# Minibinder mutations against protein N-terminal glutamine amidohydrolase

Target sequence: MEQQALGLGAASASPSYQPAVPDRPGCIYTSCYCEENVWKLCEYIQRQNQYPLEEFYAVFISNDRRMVPLWKQQAGCGEEPVIWDYHVILLHVANGDQNFIYDLDTVLPFPCPFDTYIEEAFKSDSIINPGYRRKVRLVRADVFLKTFASDRSHMKDASGNWLKPPPLYPCIETAEFKMNLDNFISMNPDIGWGSVFSLHDFVQSFGRTDFEHPM

Starting minibinder, 91 residues: MSEIRRFANERKREVLEEIENGGMSYLEEVDRIVELMKEVEAEIKRISEDPELKEKYEKDFAEIREELEELKYGYILEALAVGAEDRPRRR

Structure prediction before any mutation:
């Protein structure tokens, strides 16, 4: 019974919504380089020119402890969260009453309706230790493409060995920067680009205006 | 057992005994595990100054890092569940 109802309701994430990027296997992906994976999604969107870049945001998820729990991750075991030092996803603020998340590391749909991603991947900050509560930095995709740079130095040990194999394409750099990843991961609103939100404010700003959520 | 493996095992045992003796909150226990990981990384860096030892122990370095990450993860999961305020673990 519930499978039939879910099947009907899951015919698509939104009947009118068209994905901005290929399905997961068609995207450029390097494990453990989520910021670059999202940068490549933004680059693809720019090249396709199907949607204005201004509708998309790179979303850096972190906190002061660099220990953010996130559920429904492919790297996870069972119902337990993955604990990231940071994670990066893509938000589409679509022209409609529903927004979408693209997370290349989730077991959730790609794209995923915003509210579904919040409920299933973030869950609630109200039931976890305050030291692990999540903040997000939203950087509009056009700004992200123009400002982000990484020399991947954070992925090398003291001996110069790679902690994880790097992307095969050259390092992302701009005329001004070769490495500024920390300015995107930081949740200090006085530095970096874009805007920093608590999880509550993130949900309030981009979720549906339906107030069925417990208060 | 390699020198780095022996170092890591000894320090881990000492840190876990410190945590077991009590008085730390859940978050403080996680912080102490992070300190242990930094100590082990410092020793790995010292050993890696010798290229022959770096190559010899590269597998041990990776295994020790993974083991300590798993240890940290377990303490983080416990600290996540304590709710609105951090508190001492019962002994």
């Amino acid at each position: 019974m519930e499978q039939q109802a879910l099947g009907l309701g899951a015919a698509s994430a939104s009947p009118s919504y068209q994905p901005a990027v290929p399905d997961r296997p068609g995207c450029i992906y390097t494990s453990c380089y989520c910021e670059e994976n999202v940068w490549k999604l933004c680059e693809y969107i720019q090249r396709q020119n199907q949607y204005p870049l201004e509708e998309f945001y790179a979303v850096f998820i972190s906190n002061d402890r660099r220990m953010v729990p996130l559920w429904k991750q492919q790297a996870g075991c069972g119902e337990e969260p993955v604990i990231w030092d940071y994670h990066v996803i893509l938000l589409h603020v679509a022209n409609g009453d529903q927004n979408f998340i693209y997370d290349l590391d989730t077991v959730l749909p790609f794209p995923c309706p915003f509210d579904t991603y919040i409920e299933e991947a973030f869950k609630s900050d109200s039931i976890i230790n305050p030291g692990y509560r999540r903040k997000v930095r939203l950087v509009r995709a056009d700004v992200f493409l123009k400002t982000f740079a990484s020399d991947r130095s954070h992925m090398k040990d003291a001996s110069g060995n790679w902690l994880k194999p790097p992307p095969l394409y050259p390092c992302i750099e701009t005329a001004e920067f070769k490495m500024n990843l920390d300015n995107f991961i930081s949740m200090n609103p006085d530095i970096g680009w874009g805007s920093v939100f608590s999880l509550h404010d993130f949900v309030q700003s981009f979720g549906r205006t339906d107030f069925e959520h417990p208060m | 057992m390699s020198e780095i493996r022996r170092f890591a095992n000894e320090r881990k045992r000492e840190v876990l005994e410190e945590i077991e003796n009590g008085g730390m909150s859940y978050l403080e226990e996680v912080d102490r595990i992070v300190e242990l990981m930094k100590e082990v990384e410092a020793e790995i860096k010292r050993i890696s100054e010798d290229p022959e030892l770096k190559e010899k122990y590269e597998k041990d370095f990776a295994e020790i890092r993974e083991e300590l990450e798993e240890l940290k993860y377990g303490y983080i999961l416990e600290a996540l569940a304590v709710g609105a305020e951090d508190r001492p673990r019962r002994r």

The binder's second and third helices lay across a largely nonpolar target patch formed by Met67, Pro69, Pro81, Ile83, Ile128 and Tyr132. Target Arg65, Glu80 and Asn129 offered polar contacts, as did a loop carrying Asp157 and Ser159.

All structures were predicted, and every outcome came from comparing modelled interfaces, not from measurement. Each design mutated the incumbent, the best design up to that point, and was judged against it.

## Design 1: V30R + L80I

Binder Val30 rested on target Met67, and binder Leu80 on target Pro69, Ile128 and Tyr132. The calculation strongly disfavored the pair. No reliable pose emerged. A charge beside methionine or a β-branched residue in the helix could have been responsible.

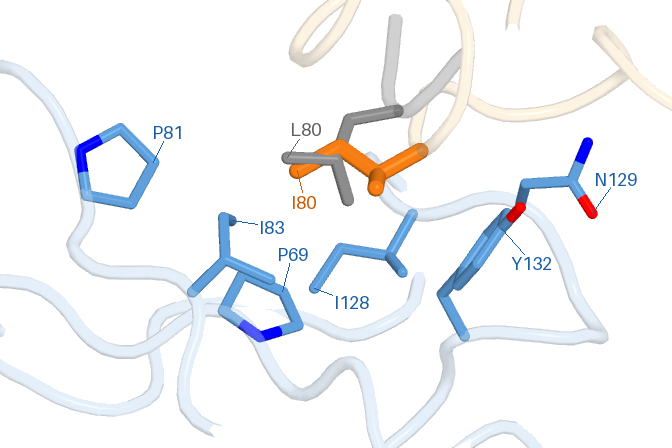
L80I near target Pro69, Ile128 and Tyr132, with the old side chain gray, the new one orange and target residues blue. Dashes in these pictures mark polar contacts in a single prediction; some don't hold up in repeat predictions, and the text doesn't count them.

## Design 2: L27F + I76Y

Binder Leu27 touched target Arg65, Asn129, Gly131 and Tyr132, while binder Ile76 lay against target Met67, Ile83 and Tyr132. This design was heavily disfavored. The model could not place it confidently, perhaps because one or both rings were too bulky.

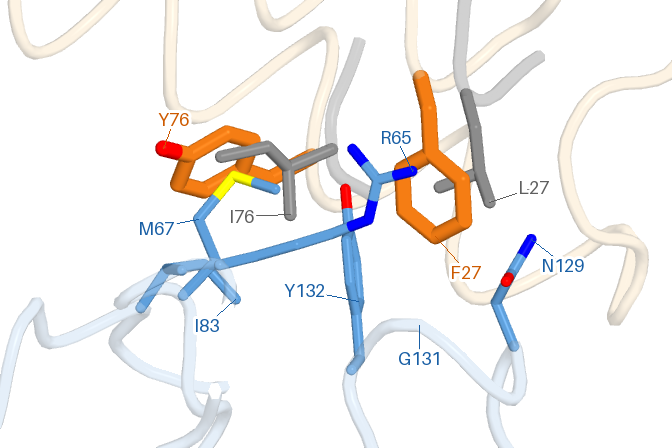
L27F + I76Y with target Arg65, Met67, Ile83 and Tyr132.

## Design 3: A79N + A84Y

Binder Ala79 packed on target Tyr132 and hydrogen-bonded through its backbone to target Asn129; binder Ala84 grazed target Pro130. The calculation had no real preference, so the incumbent stayed. Asn79 kept the backbone bond but lost the packing, and Tyr84 found no steady partner. Gains and losses elsewhere may have cancelled.

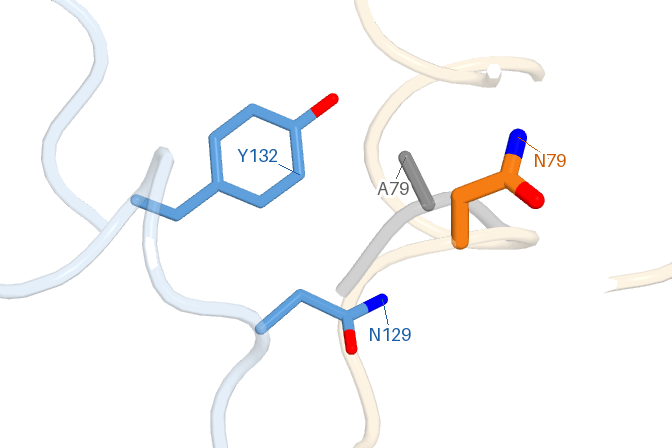
A79N beside target Asn129 and Tyr132.

## Design 4: A81Y

Binder Ala81, in the loop after the third helix, had no steady target contact. The mutation was favored by the calculation and became the incumbent. Tyr81 packed on target Trp71 and Ile127, while binder Val82 gained a backbone hydrogen bond to Ile127 and packing on Ile127 and Ile128. The ring probably reached nonpolar surface that alanine could not, helping the loop settle.

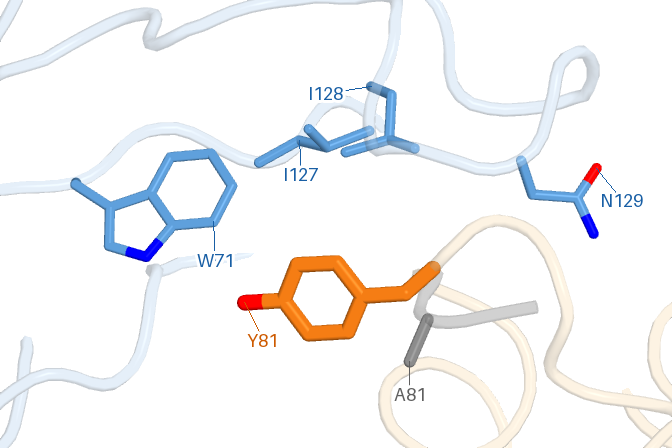
A81Y with target Trp71, Ile127, Ile128 and Asn129.

## Design 5: K54E + L80Y

Binder Lys54 hydrogen-bonded to the backbone of target Ser159. Binder Leu80 now touched target Pro69, Trp71, Pro81 and Ile128, and shared a backbone bond with Asn129. The combination was disfavored. Glu54 still bonded to Ser159, but Tyr80 traded Ile128 for Tyr132, and binder Tyr81 lost target Trp71. Crowding was plausible, though the charge reversal may also have mattered.

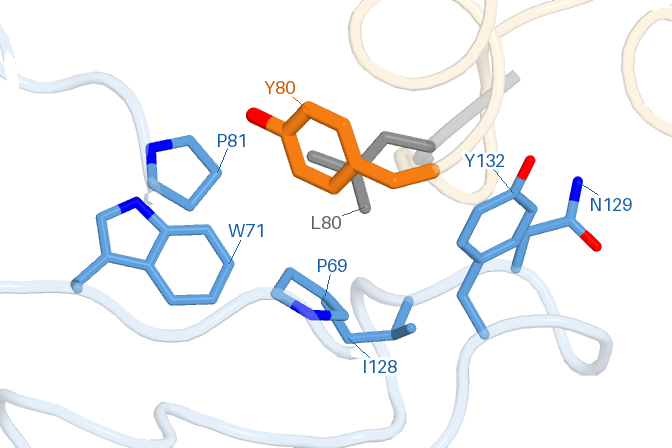
L80Y among target Pro69, Trp71, Pro81, Ile128 and Tyr132.

## Design 6: A79D

Binder Ala79 still lay on target Tyr132, its backbone bonded to target Asn129. The calculation favored aspartate, which joined Tyr81 in the incumbent. Asp79 kept both contacts and added a hydrogen bond to Tyr132, a likely contributor since carboxylates pair well with tyrosine hydroxyls. Binder Tyr81 gained a backbone bond to Asn129, while binder Leu27 lost most of its packing.

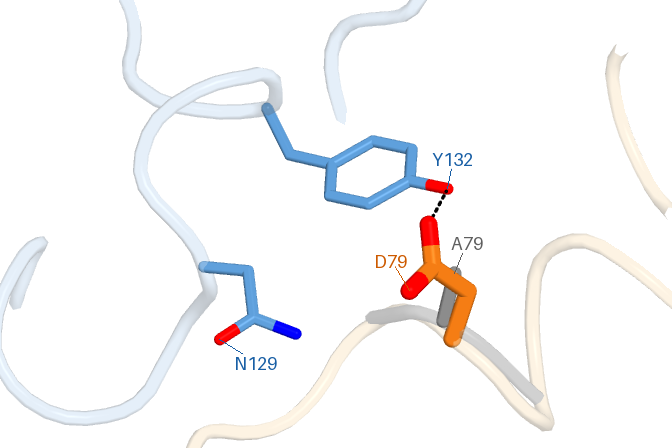
A79D beside target Asn129 and Tyr132.

## Design 7: K54Q + V82W

Binder Lys54 held the target Ser159 backbone; binder Val82 packed on target Ile127 and Ile128 and paired backbones with Ile127. Together the mutations were disfavored by the calculation. Gln54 and Trp82 only brushed the target, and binder Arg65 lost its salt bridge to target Asp157. Weaker anchoring at either end could explain the result.

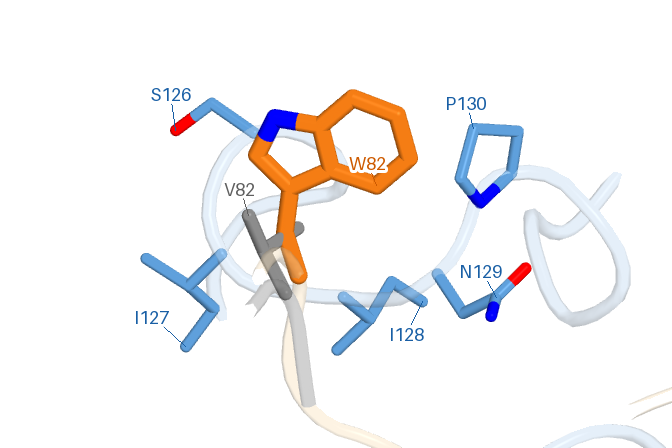
V82W along target Ile127, Ile128 and Asn129.

## Design 8: V82Q

Here binder Val82, against target Ile127 and Ile128, was replaced alone. The calculation disfavored this by a wide margin. Gln82 made a backbone bond to target Asn129 but lost the isoleucine packing and the bond to Ile127. A compact nonpolar side chain seemed to suit this surface better.

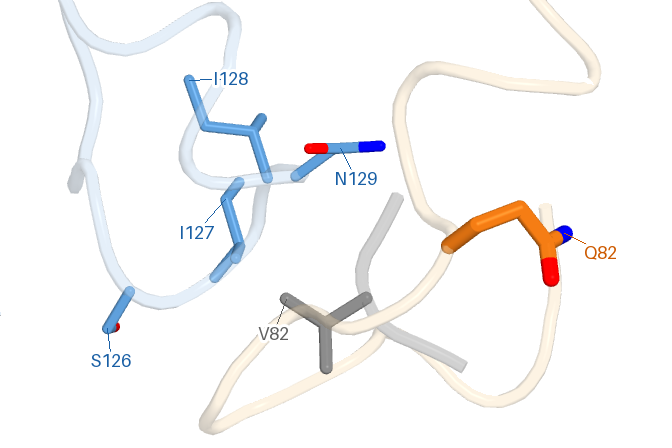
V82Q along target Ser126, Ile127, Ile128 and Asn129.

## Design 9: L80F

Binder Leu80 sat among target Pro69, Ile128 and Tyr132, backbone-bonded to Asn129. Phenylalanine was strongly disfavored. It reached target Trp71 and Pro81 but left Ile128, as Tyr80 had, and binder Tyr73 lost its bond to target Glu80. Shape apparently mattered here as well as hydrophobicity.

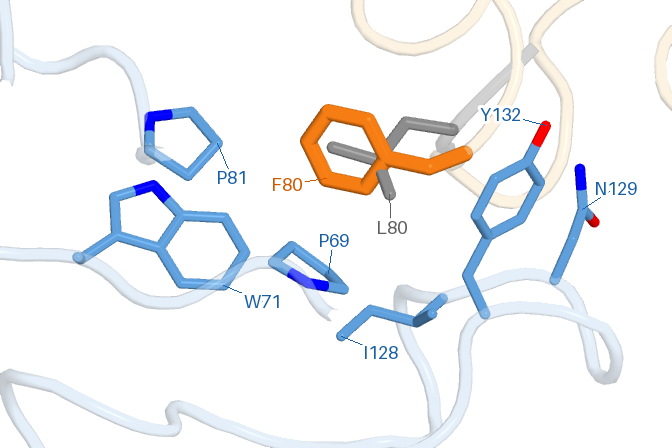
L80F among target Pro69, Trp71, Pro81, Ile128 and Tyr132.

## Design 10: R65Q + G83Q

Binder Arg65 formed a salt bridge with target Asp157 and packed on Leu163; binder Gly83 skimmed target Asn129. The pair was sharply disfavored by the calculation. No trustworthy pose was found. Removing the positive charge or the glycine's flexibility could each have been costly.

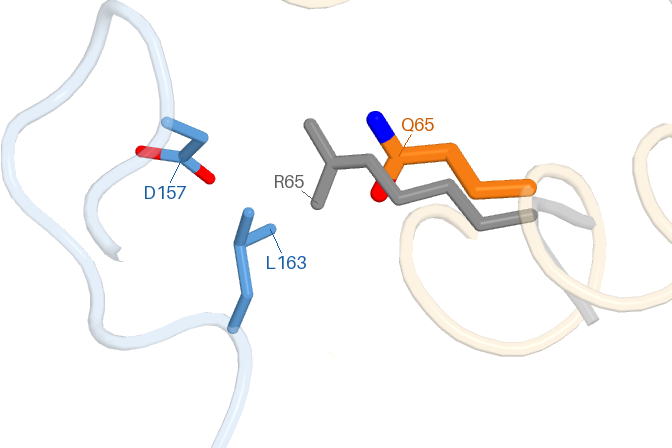
R65Q laid onto the incumbent's pose, with target Asp157 and Leu163.

## Design 11: D79N

Binder Asp79 packed on and hydrogen-bonded to target Tyr132, with its backbone bonded to Asn129. The calculation rated the two about equal, and Asp79 was retained. Asn79 kept only the backbone bond, while binder Tyr26 picked up target Asn129 and Tyr132. That may have compensated, but it cast doubt on how much aspartate's own bond contributed.

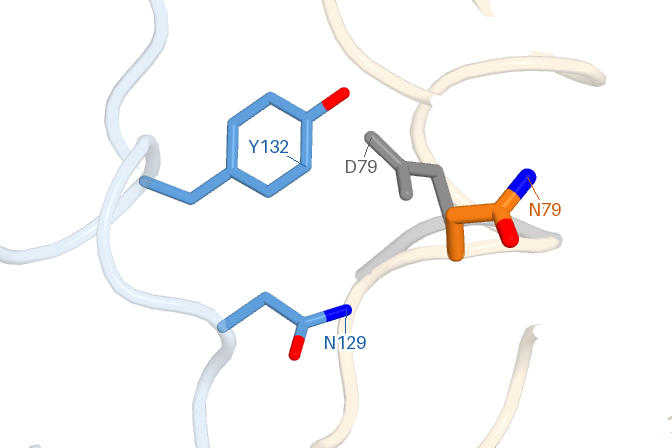
D79N beside target Asn129 and Tyr132.

## Design 12: K54L + L77K

Binder Lys54 bonded to the target Ser159 backbone, and binder Leu77 covered target Pro81. The calculation disfavored the exchange. Leu54 touched Ser159 without bonding, Lys77 left Pro81 and barely reached target Glu80, and binder Tyr73 lost its bond to Glu80. Each new side chain seemed mismatched to its surroundings, though neither was tested alone.

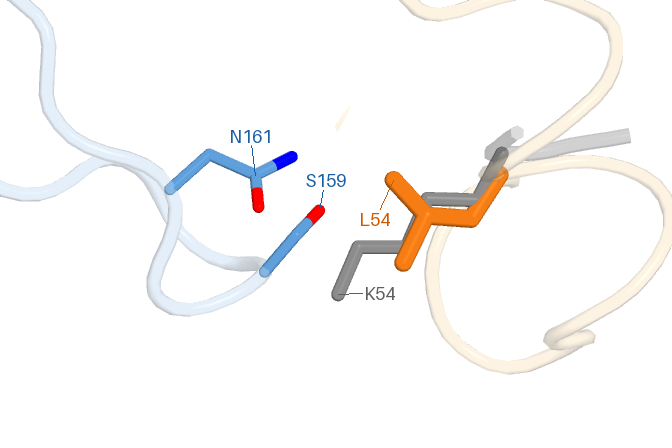
K54L near target Ser159 and Asn161.

## Design 13: L27N + L80V

Binder Leu27 now only grazed target Arg65, whereas binder Leu80 packed on target Pro69, Ile128 and Tyr132. This design was strongly disfavored. Asn27 hydrogen-bonded to target Arg65 and Val80 kept leucine's partners, so the local contacts did not explain the result. Farther away, several contacts with the target's Ser159 loop were lost.

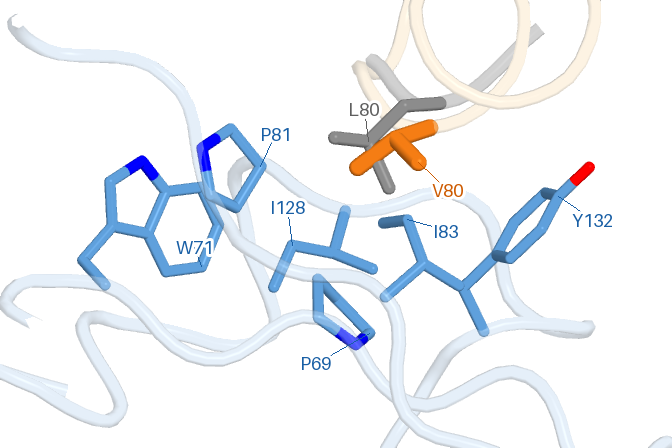
L80V among target Pro69, Ile128 and Tyr132.

## Design 14: L27Q

Binder Leu27, in marginal contact with target Arg65, was mutated alone. The calculation was essentially indifferent, leaving the incumbent in place. Gln27 remained just as peripheral, suggesting that leucine was dispensable here. A new salt bridge between binder Asp79 and target Arg65 brought no evident benefit.

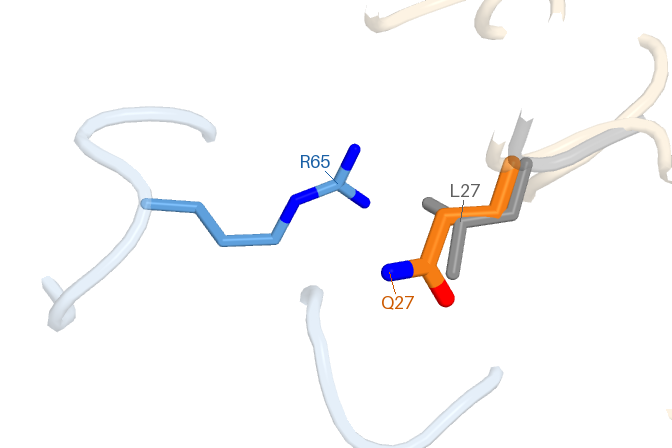
L27Q near target Arg65.

## Design 15: L80S

Binder Leu80 filled the space between target Pro69, Ile128 and Tyr132. Serine was heavily disfavored by the calculation. The pose became uncertain, probably because a small polar side chain left this nonpolar surface uncovered.

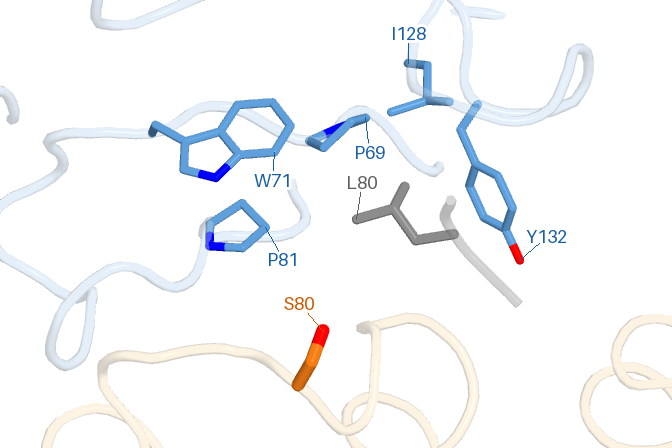
L80S laid onto the incumbent's pose, with target Pro69, Ile128 and Tyr132.

## Design 16: L27E + I44V

Binder Leu27 brushed target Arg65, and binder Ile44 had no steady target contact. The calculation favored the pair, and both mutations entered the incumbent. Glu27 remained marginal, and Val44 lightly touched target Ala158 and Ser159. Binder Phe61 gained packing on Ser159, and binder Asp79 bridged to target Arg65, although that bridge had not visibly helped design 14. Negative charge near the arginine or a closer fit at the loop may have helped; the two were not separated.

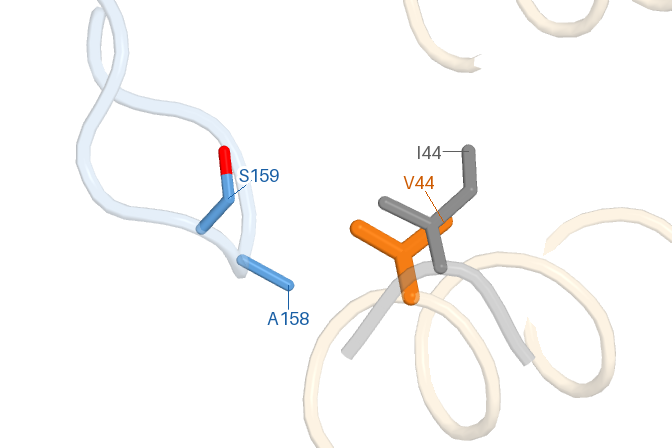
I44V near target Ala158 and Ser159.

## Design 17: E41D

Binder Glu41 made glancing contact with target Asp157 and Ala158. The mutation was neither favored nor disfavored and was not kept. Asp41 packed on Ala158 and binder Val44 sat closer to that loop, while binder Arg65 lost packing on Asp157. These small shifts seemed to balance.

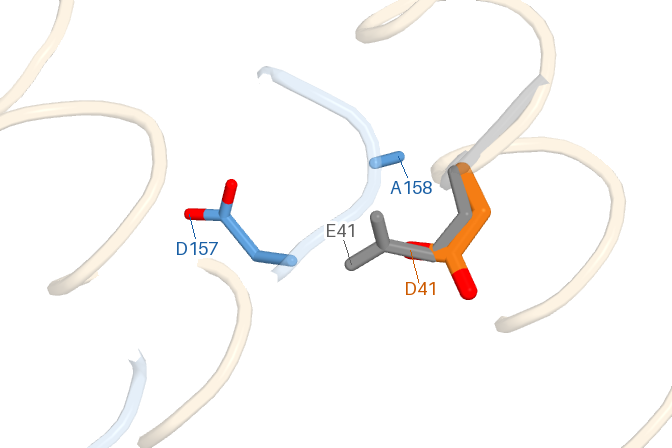
E41D near target Asp157 and Ala158.

## Final design

Design 16 was the overall best, carrying L27E + I44V + A79D + A81Y. It was strongly favored over the start, and its interface was predicted with confidence.

Final sequence: MSEIRRFANERKREVLEEIENGGMSYEEEVDRIVELMKEVEAEVKRISEDPELKEKYEKDFAEIREELEELKYGYILEDLYVGAEDRPRRR

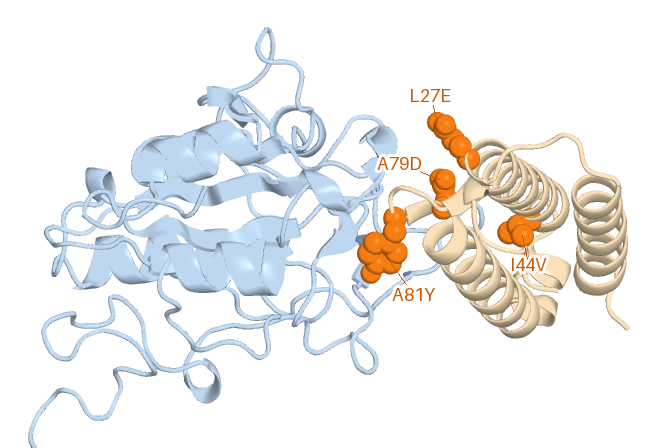
The final complex, with the target pale blue, the binder pale orange and side chains changed from the start as orange spheres.

## What the predictions favored

The predictions favored a closely fitted nonpolar center. Binder Leu80 belonged among target Pro69, Ile128 and Tyr132: phenylalanine and serine were strongly disfavored alone, as were isoleucine and valine in paired mutations, and the tyrosine design also fell behind. In the adjoining binder loop, the calculation preferred tyrosine to alanine at 81, reaching target Trp71 and Ile127, and compact Val82 against target Ile127 and Ile128.

Binder Val30, Ile76 and Leu77 covered target Met67, Ile83 and Pro81. Charge at 30 or 77 and an aromatic ring at 76 appeared only in disfavored pairs, so the case for avoiding them was tentative. The same caution applied to replacing binder Lys54 or Arg65, which held target Ser159 and Asp157.

Around the rim, the modelled interface kept binder Tyr73 bonded to target Glu80 and binder Asp31 paired with target Arg65. Aspartate suited binder position 79, with asparagine comparable, and position 27 accepted glutamine or, alongside Val44, glutamate. The predictions thus favored polar residues at this edge and extra packing from the loop, while arguing against enlarging or polarizing the nonpolar center.